The target was an archaeal Sm domain-containing protein, or possibly one domain of it, with this sequence: MEPSRKPLNVLSRSVNSYIIIKLKDGLEYRGVMTQCDGYMNIVLEGATEYLDGQPSTNYGNVFIRGNNILYIILDAKRQVPP

Its binding site centred on the strand from L70 to L74, which offered both backbone hydrogen bonds and large, mostly nonpolar side chains. Target P7, V10, L11 and M40 extended the hydrophobic surface, while R5, K22, K24, E28 and R30 supplied charges.

The first template, the design on which replacements were made until a better one displaced it, was a 69-residue minibinder: QRLKRKAEYYKKALRSVEKTLREVGAESEEEMSKYKIIQFYEDDKEPPKYFLSFKEFKDFVEEFVKENQ

The two are predicted to dock like this:
Amino acid sequence: MEPSRKPLNVLSRSVNSYIIIKLKDGLEYRGVMTQCDGYMNIVLEGATEYLDGQPSTNYGNVFIRGNNILYIILDAKRQVPP
Amino acid sequence: QRLKRKAEYYKKALRSVEKTLREVGAESEEEMSKYKIIQFYEDDKEPPKYFLSFKEFKDFVEEFVKENQ
Repeated sequence: MEPSRKPLNVLSRSVNSYIIIKLKDGLEYRGVMTQCDGYMNIVLEGATEYLDGQPSTNYGNVFIRGNNILYIILDAKRQVPP
Repeated sequence: QRLKRKAEYYKKALRSVEKTLREVGAESEEEMSKYKIIQFYEDDKEPPKYFLSFKEFKDFVEEFVKENQ
């Protein structure tokens, strides 16, 4: 059976996976999503903030409001070595 | 007009997604299409859209742009 393609259901299936979240203001967060809710608010652990492709700040837990999100790249667990 | 702005918004989003996927090591559209994407629109009036792959997202954006040039 094909899994649901509804965004909240897809997001929920990806809890505990590494994701990339781009915000409308241009900031980007990369980390492991540990929680999401019905409003698509998201908690990341081990999150690193990126601006213009450059890491700027390493946060612990980050709460991201769904209305600030531009896009999410799911299951992005491949880190590129330099 | 509003649809042209939406088309530009999607074009910018497509470029941003592609750049980010290359940064994490996907070097071809085939590799990029192993990633799933949830795309939000600029305002809160439209629900997010889920794309099973980068190719599906790219095809959507290109079609939207063609229809609203």

Its first strand paired with that target strand, and its first helix lay across target L70, Y71 and I73. Nothing was measured in the laboratory; all structures and effects on binding were computed.

Trial 1 made T20H+G25Y. Binder T20, in the first helix, had rested against target I20 and I73 and hydrogen-bonded to Y71, while binder G25 had no lasting contact. The variant was predicted to bind less strongly than the template. Neither new side chain could be placed reliably, so the contacts offered no explanation.

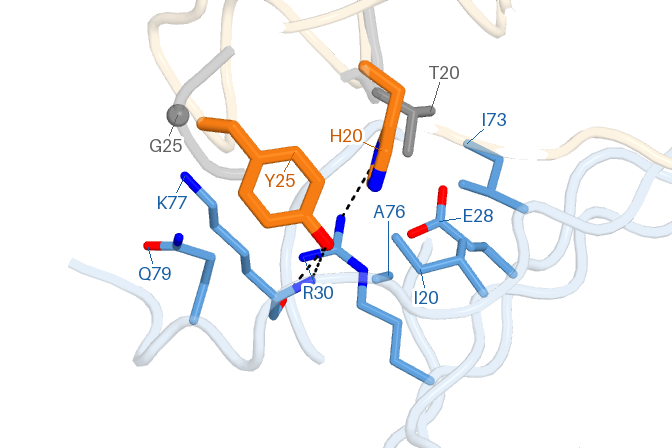
T20H+G25Y near target I20, E28, R30 and I73, with old side chains in gray, new ones in orange and target residues in blue. The close-ups each come from a single predicted structure, whose polar contacts are dashed; the text counts only contacts that most of the models share.

Trial 2 made E23S. This helix glutamate had formed a salt bridge with target R30 but also lay close to target E28. In the model, the variant engaged the target more strongly than the template did, and it became the new template. Serine hydrogen-bonded to target R30, and the backbone of binder Y41 gained a bond to target K24. A neutral polar group probably relieved the repulsion between the two carboxylates while still partnering the arginine.

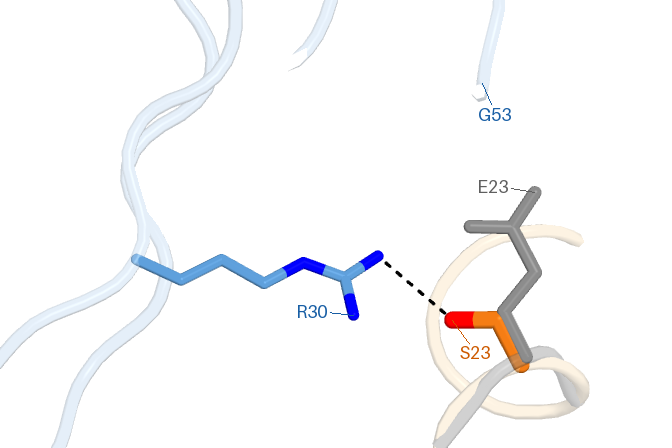
E23S beside target R30 and G53.

Trial 3 made I38F+D44R. Binder I38, in the pairing strand, had contacted target L11, M40 and L74, and the loop residue D44 had grazed target N67. Relative to the template, the pair made a far poorer predicted binder. F38 kept the backbone bond to target I72 but shifted its packing to P7, V10, L11 and I72, while R44 met target N67 and approached R65. Either an oversized ring or repulsion between arginines could have been responsible.

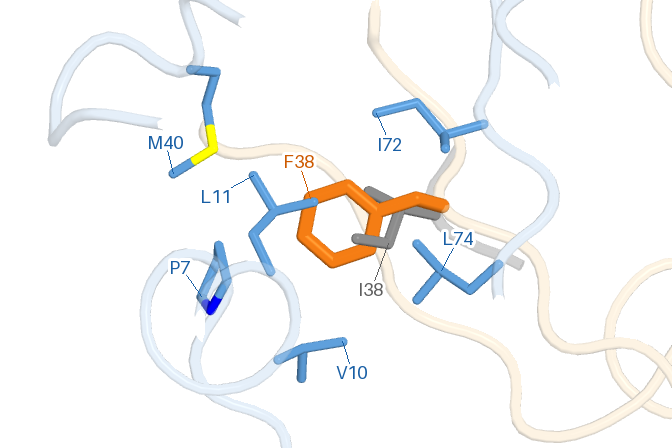
I38F among target P7, V10, L11, M40, I72 and L74.

Trial 4 made S16M+D44H. Binder S16, in the helix, had hydrogen-bonded to target K22 and Y71, and D44 had only brushed target N67. Predicted affinity was about level with that of the template, which was retained. M16 lay against target K22, L70 and Y71, and H44 hydrogen-bonded to target K24 and the backbone of N67 and I69. These gains may have been offset by losses, including the serine's side-chain bonds.

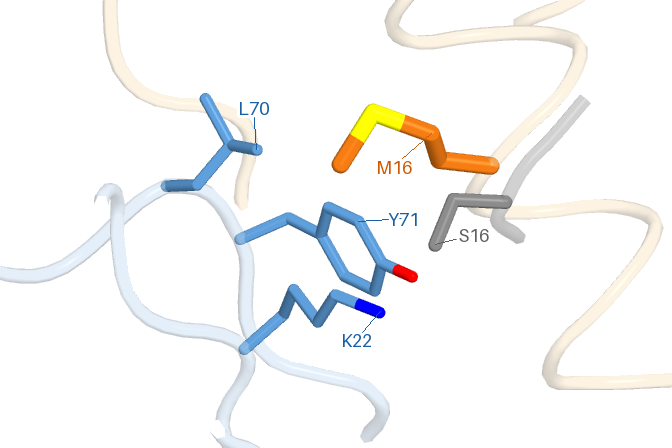
S16M beside target K22, L70 and Y71.

Trial 5 made Y9Q+F40W. Binder Y9 had leaned from the helix onto target L70, and F40, just past the strand, had nestled among target M40, I69, L70 and I72. Computed binding was weaker than the template's. Tryptophan kept the same partners, whereas glutamine made no stable contact. Losing the tyrosine's cover of the leucine was a plausible cause, though the larger ring at 40 may also have fitted less well.

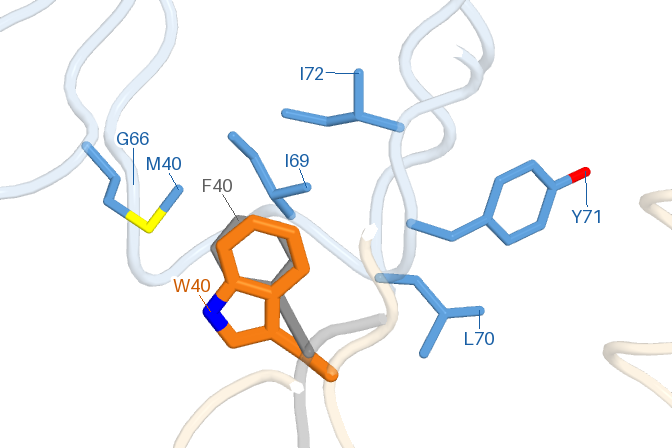
F40W among target M40, I69, L70 and I72.

Trial 6 made E42N, at a loop position whose backbone had hydrogen-bonded to target K24. The variant was expected to engage the target less strongly than the template did. N42 scarcely reached that lysine, and binder Y41 also lost its bond to it. The negative charge may have helped hold the loop near the lysine.

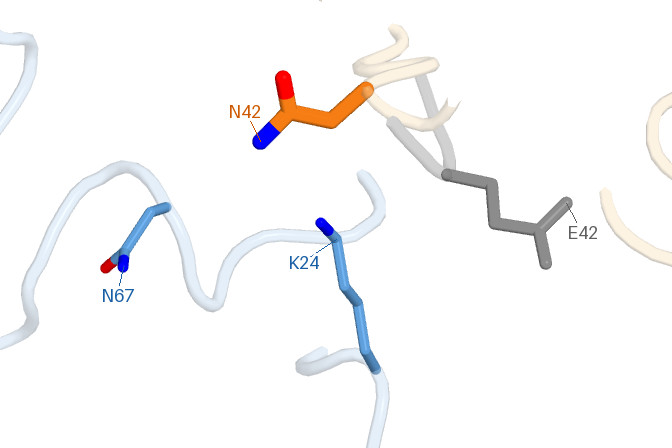
E42N near target K24 and N67.

Trial 7 made Y9D+D44A, replacing the tyrosine on target L70 and the aspartate at the fringe of target N67. The result was a poorer predicted binder than the template. Neither new residue held a contact. As in trial 5, this suggested value in the ring at binder position 9, although neither trial changed it alone.

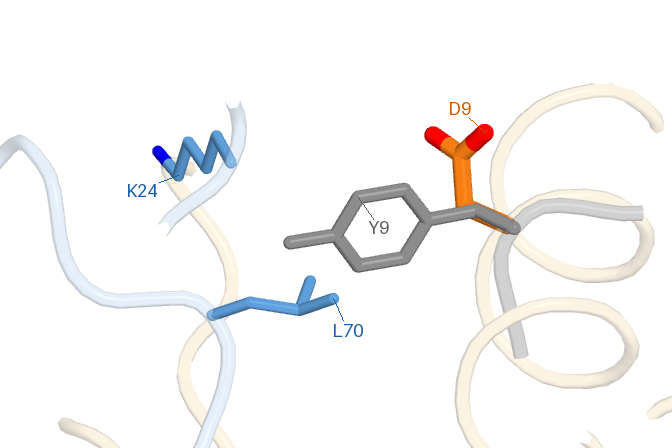
Y9D near target K24 and L70.

Trial 8 made A13M+L52D. Binder A13, in the helix, had hardly reached target L70 and Y71, and the loop residue L52 had lain against target R5. Modelled affinity rose above the template's, and both replacements were carried forward. M13 packed against target L70 and Y71, while D52 kept only marginal contact with the arginine. The flexible methionine probably filled space left by alanine, but an added negative charge near target R5 might also have helped.

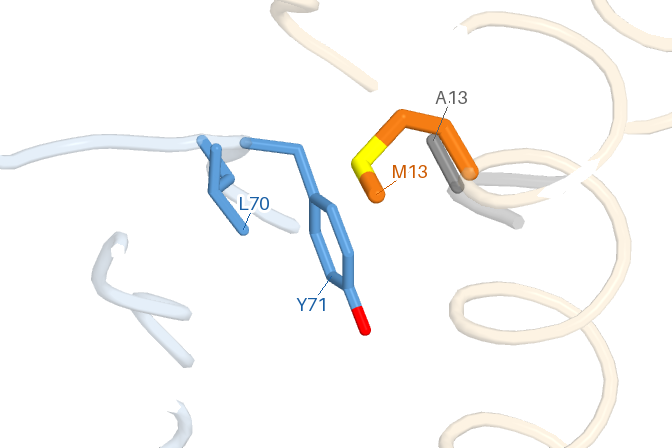
A13M beside target L70 and Y71.

Trial 9 made F40N, replacing the ring seated among target M40, I69, L70 and I72. The variant was predicted to bind far less strongly than the template. Asparagine kept the contacts with target L70 and hydrogen-bonded to the backbone of I69, but no longer packed against M40, I69 or I72. A polar bond was apparently a poor exchange for burying this hydrophobic patch.

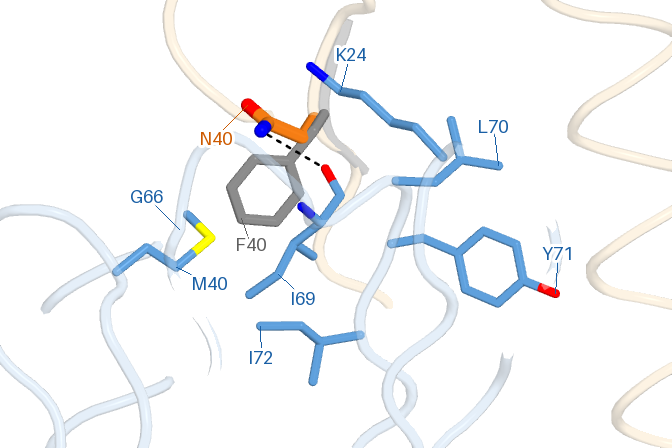
F40N among target M40, I69, L70 and I72.

Trial 10 made S16D. In the current template, the serine had touched and hydrogen-bonded to target Y71. The modelled variant engaged the target less strongly than the template did. Aspartate still bonded to that tyrosine and added a salt bridge with target K22, but other links vanished, including binder T20 to target E28 and binder E56 to target R5. The cost of stripping water from a carboxylate may have outweighed the new bridge, a cost the neutral methionine of trial 4 would have avoided.

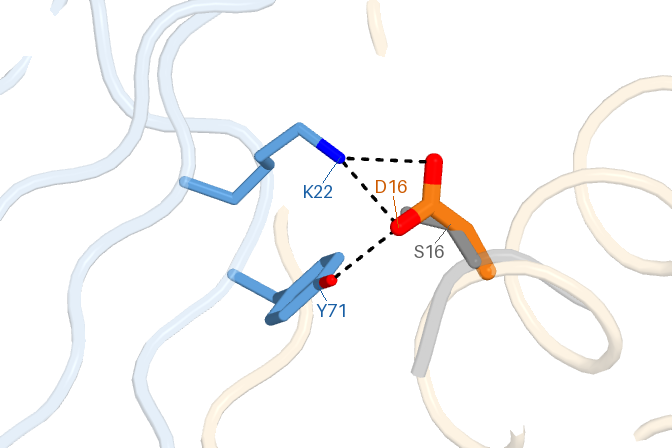
S16D beside target K22 and Y71.

Trial 11 made Y35L. This tyrosine, just before the binder's strand, had spanned target I73, A76 and K77. Relative to the template, the replacement made a much poorer binder in the prediction. Of those three residues, leucine reached only I73. Hydrophobic character alone seemed insufficient where a long, flat ring had covered more surface.

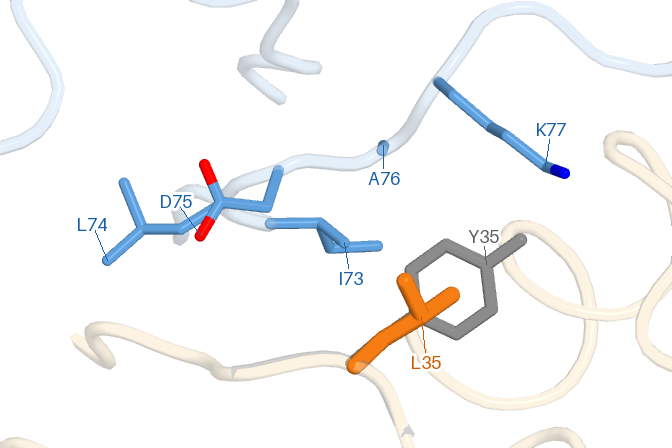
Y35L near target I73, A76 and K77.

Trial 12 made V24L+K36P. Binder V24, in the helix, had skimmed target I20, R30 and K77, while K36, in the strand, had packed against target L74 and paired with its backbone. Predicted affinity fell below the template's. L24 reached target I20 and A76, and P36 retained both kinds of contact with target L74. Apart from a lost bond between binder T20 and target E28, the contacts explained little; proline may have strained the strand.

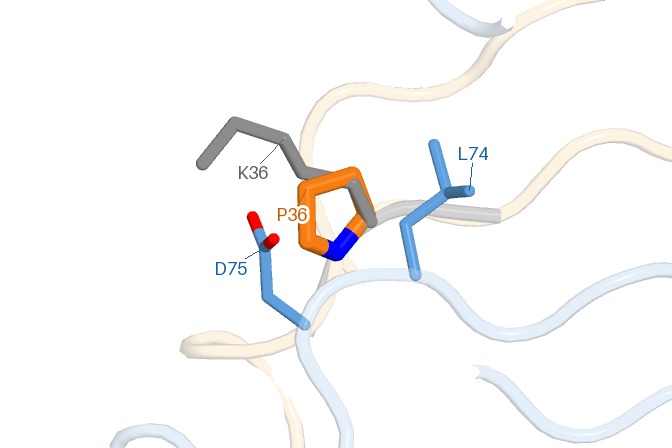
K36P beside target L74 and D75.

Trial 13 made M13W, where methionine had covered target L70 and Y71. Computed binding was far weaker than the template's. Tryptophan kept the leucine contact but lost the tyrosine. Taken with trial 8, this suggested room for a long, flexible chain but not for a rigid double ring.

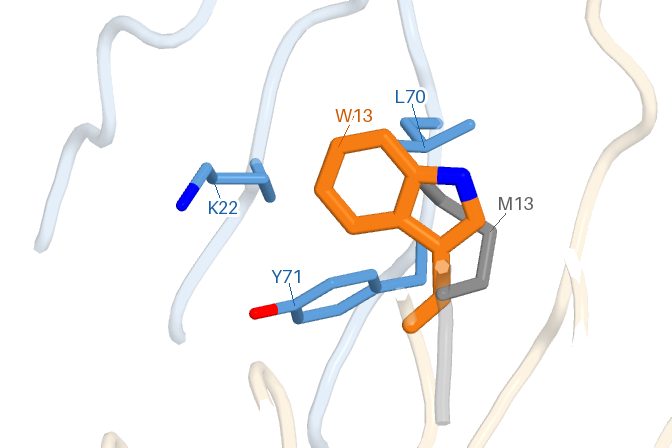
M13W near target K22, L70 and Y71.

Trial 14 made Y41Q+K49L. The binder's loop residue Y41 had no persistent contact in this template, and K49, in the second strand, had just grazed target P7. The variant was predicted to engage the target more strongly than the template did, and took its place. Q41 and L49 made no more contact than their predecessors, and binder E42 lost its backbone bond to target K24. The contacts did not account for the gain.

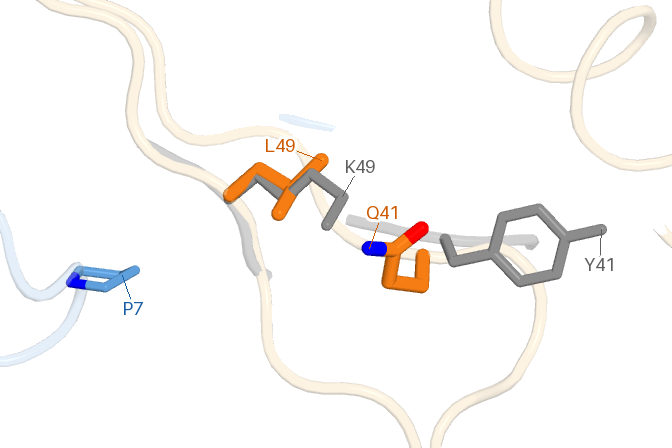
Y41Q+K49L with target P7.

Trial 15 made D44L+P48Y. In this template, binder D44 had formed a salt bridge with target K24, and P48 had sat against target P7 and M40. The two loop replacements made a poorer predicted binder than the template. L44 lost the bridge, while Y48 kept the proline's partners and added target P3 and a bond to the backbone of G66. Meanwhile, binder F40 came away from target M40, I69 and I72, so the tyrosine may have crowded it out, though the lost charge could also have mattered.

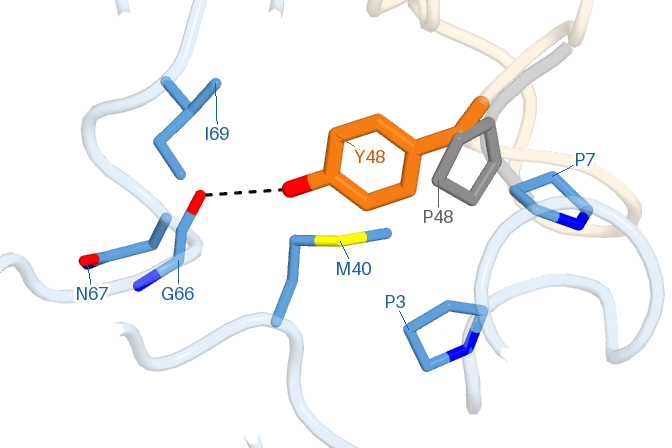
P48Y among target P3, P7, M40 and G66.

Trial 16 made V17F+E56W. Binder V17 had touched target Y71, and E56, in the third helix, had formed a salt bridge with target R5. Expected affinity was lower than the template's. F17 reached both target Y71 and I73, but W56 found no steady partner. Loss of the salt bridge or excess bulk beneath the first helix could have explained the decline.

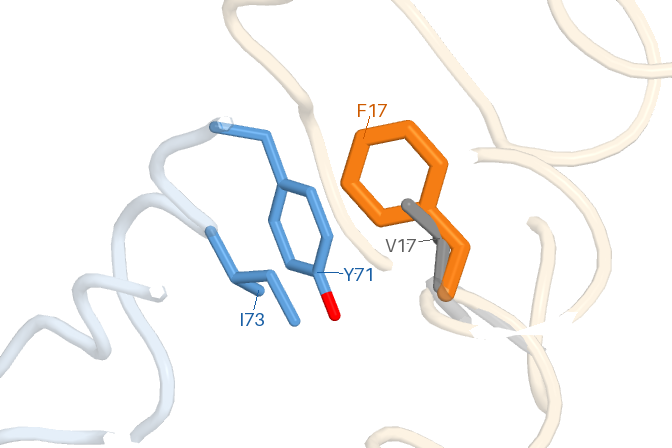
V17F beside target Y71 and I73.

The best design overall was the trial 14 variant, carrying E23S+A13M+L52D+Y41Q+K49L. It ranked far above the start in predicted binding, and its interface was modelled with confidence. Its sequence was: QRLKRKAEYYKKMLRSVEKTLRSVGAESEEEMSKYKIIQFQEDDKEPPLYFDSFKEFKDFVEEFVKENQ

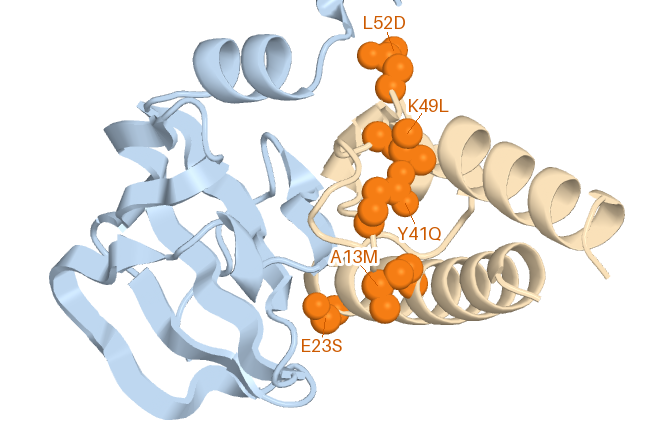
The final complex, with the target in pale blue, the binder in pale orange and side chains that differ from the start as orange spheres.

The predictions favored a binder whose backbone paired with target L74, I72 and L70 through positions 36, 38 and 40. The clearest side-chain needs were the flanking aromatic rings, binder F40 in the patch around target M40 and I72, and binder Y35 over target I73 and A76. Along the binder's helix, they favored flexible methionine at 13 and small, neutral hydrogen-bonding residues at 16 and 23, although methionine at 16 was tolerated alongside D44H. Glutamate was preferred to asparagine at 42. Paired replacements gave less certain support for keeping binder Y9, V17, T20, I38 and P48 for packing, and D44 and E56 opposite target K24 and R5. The things to avoid were a small polar residue at 40, a shorter aliphatic one at 35, tryptophan at 13, acidic side chains at 16 or 23 and, more tentatively, proline in the pairing strand or added bulk at 38 and 48.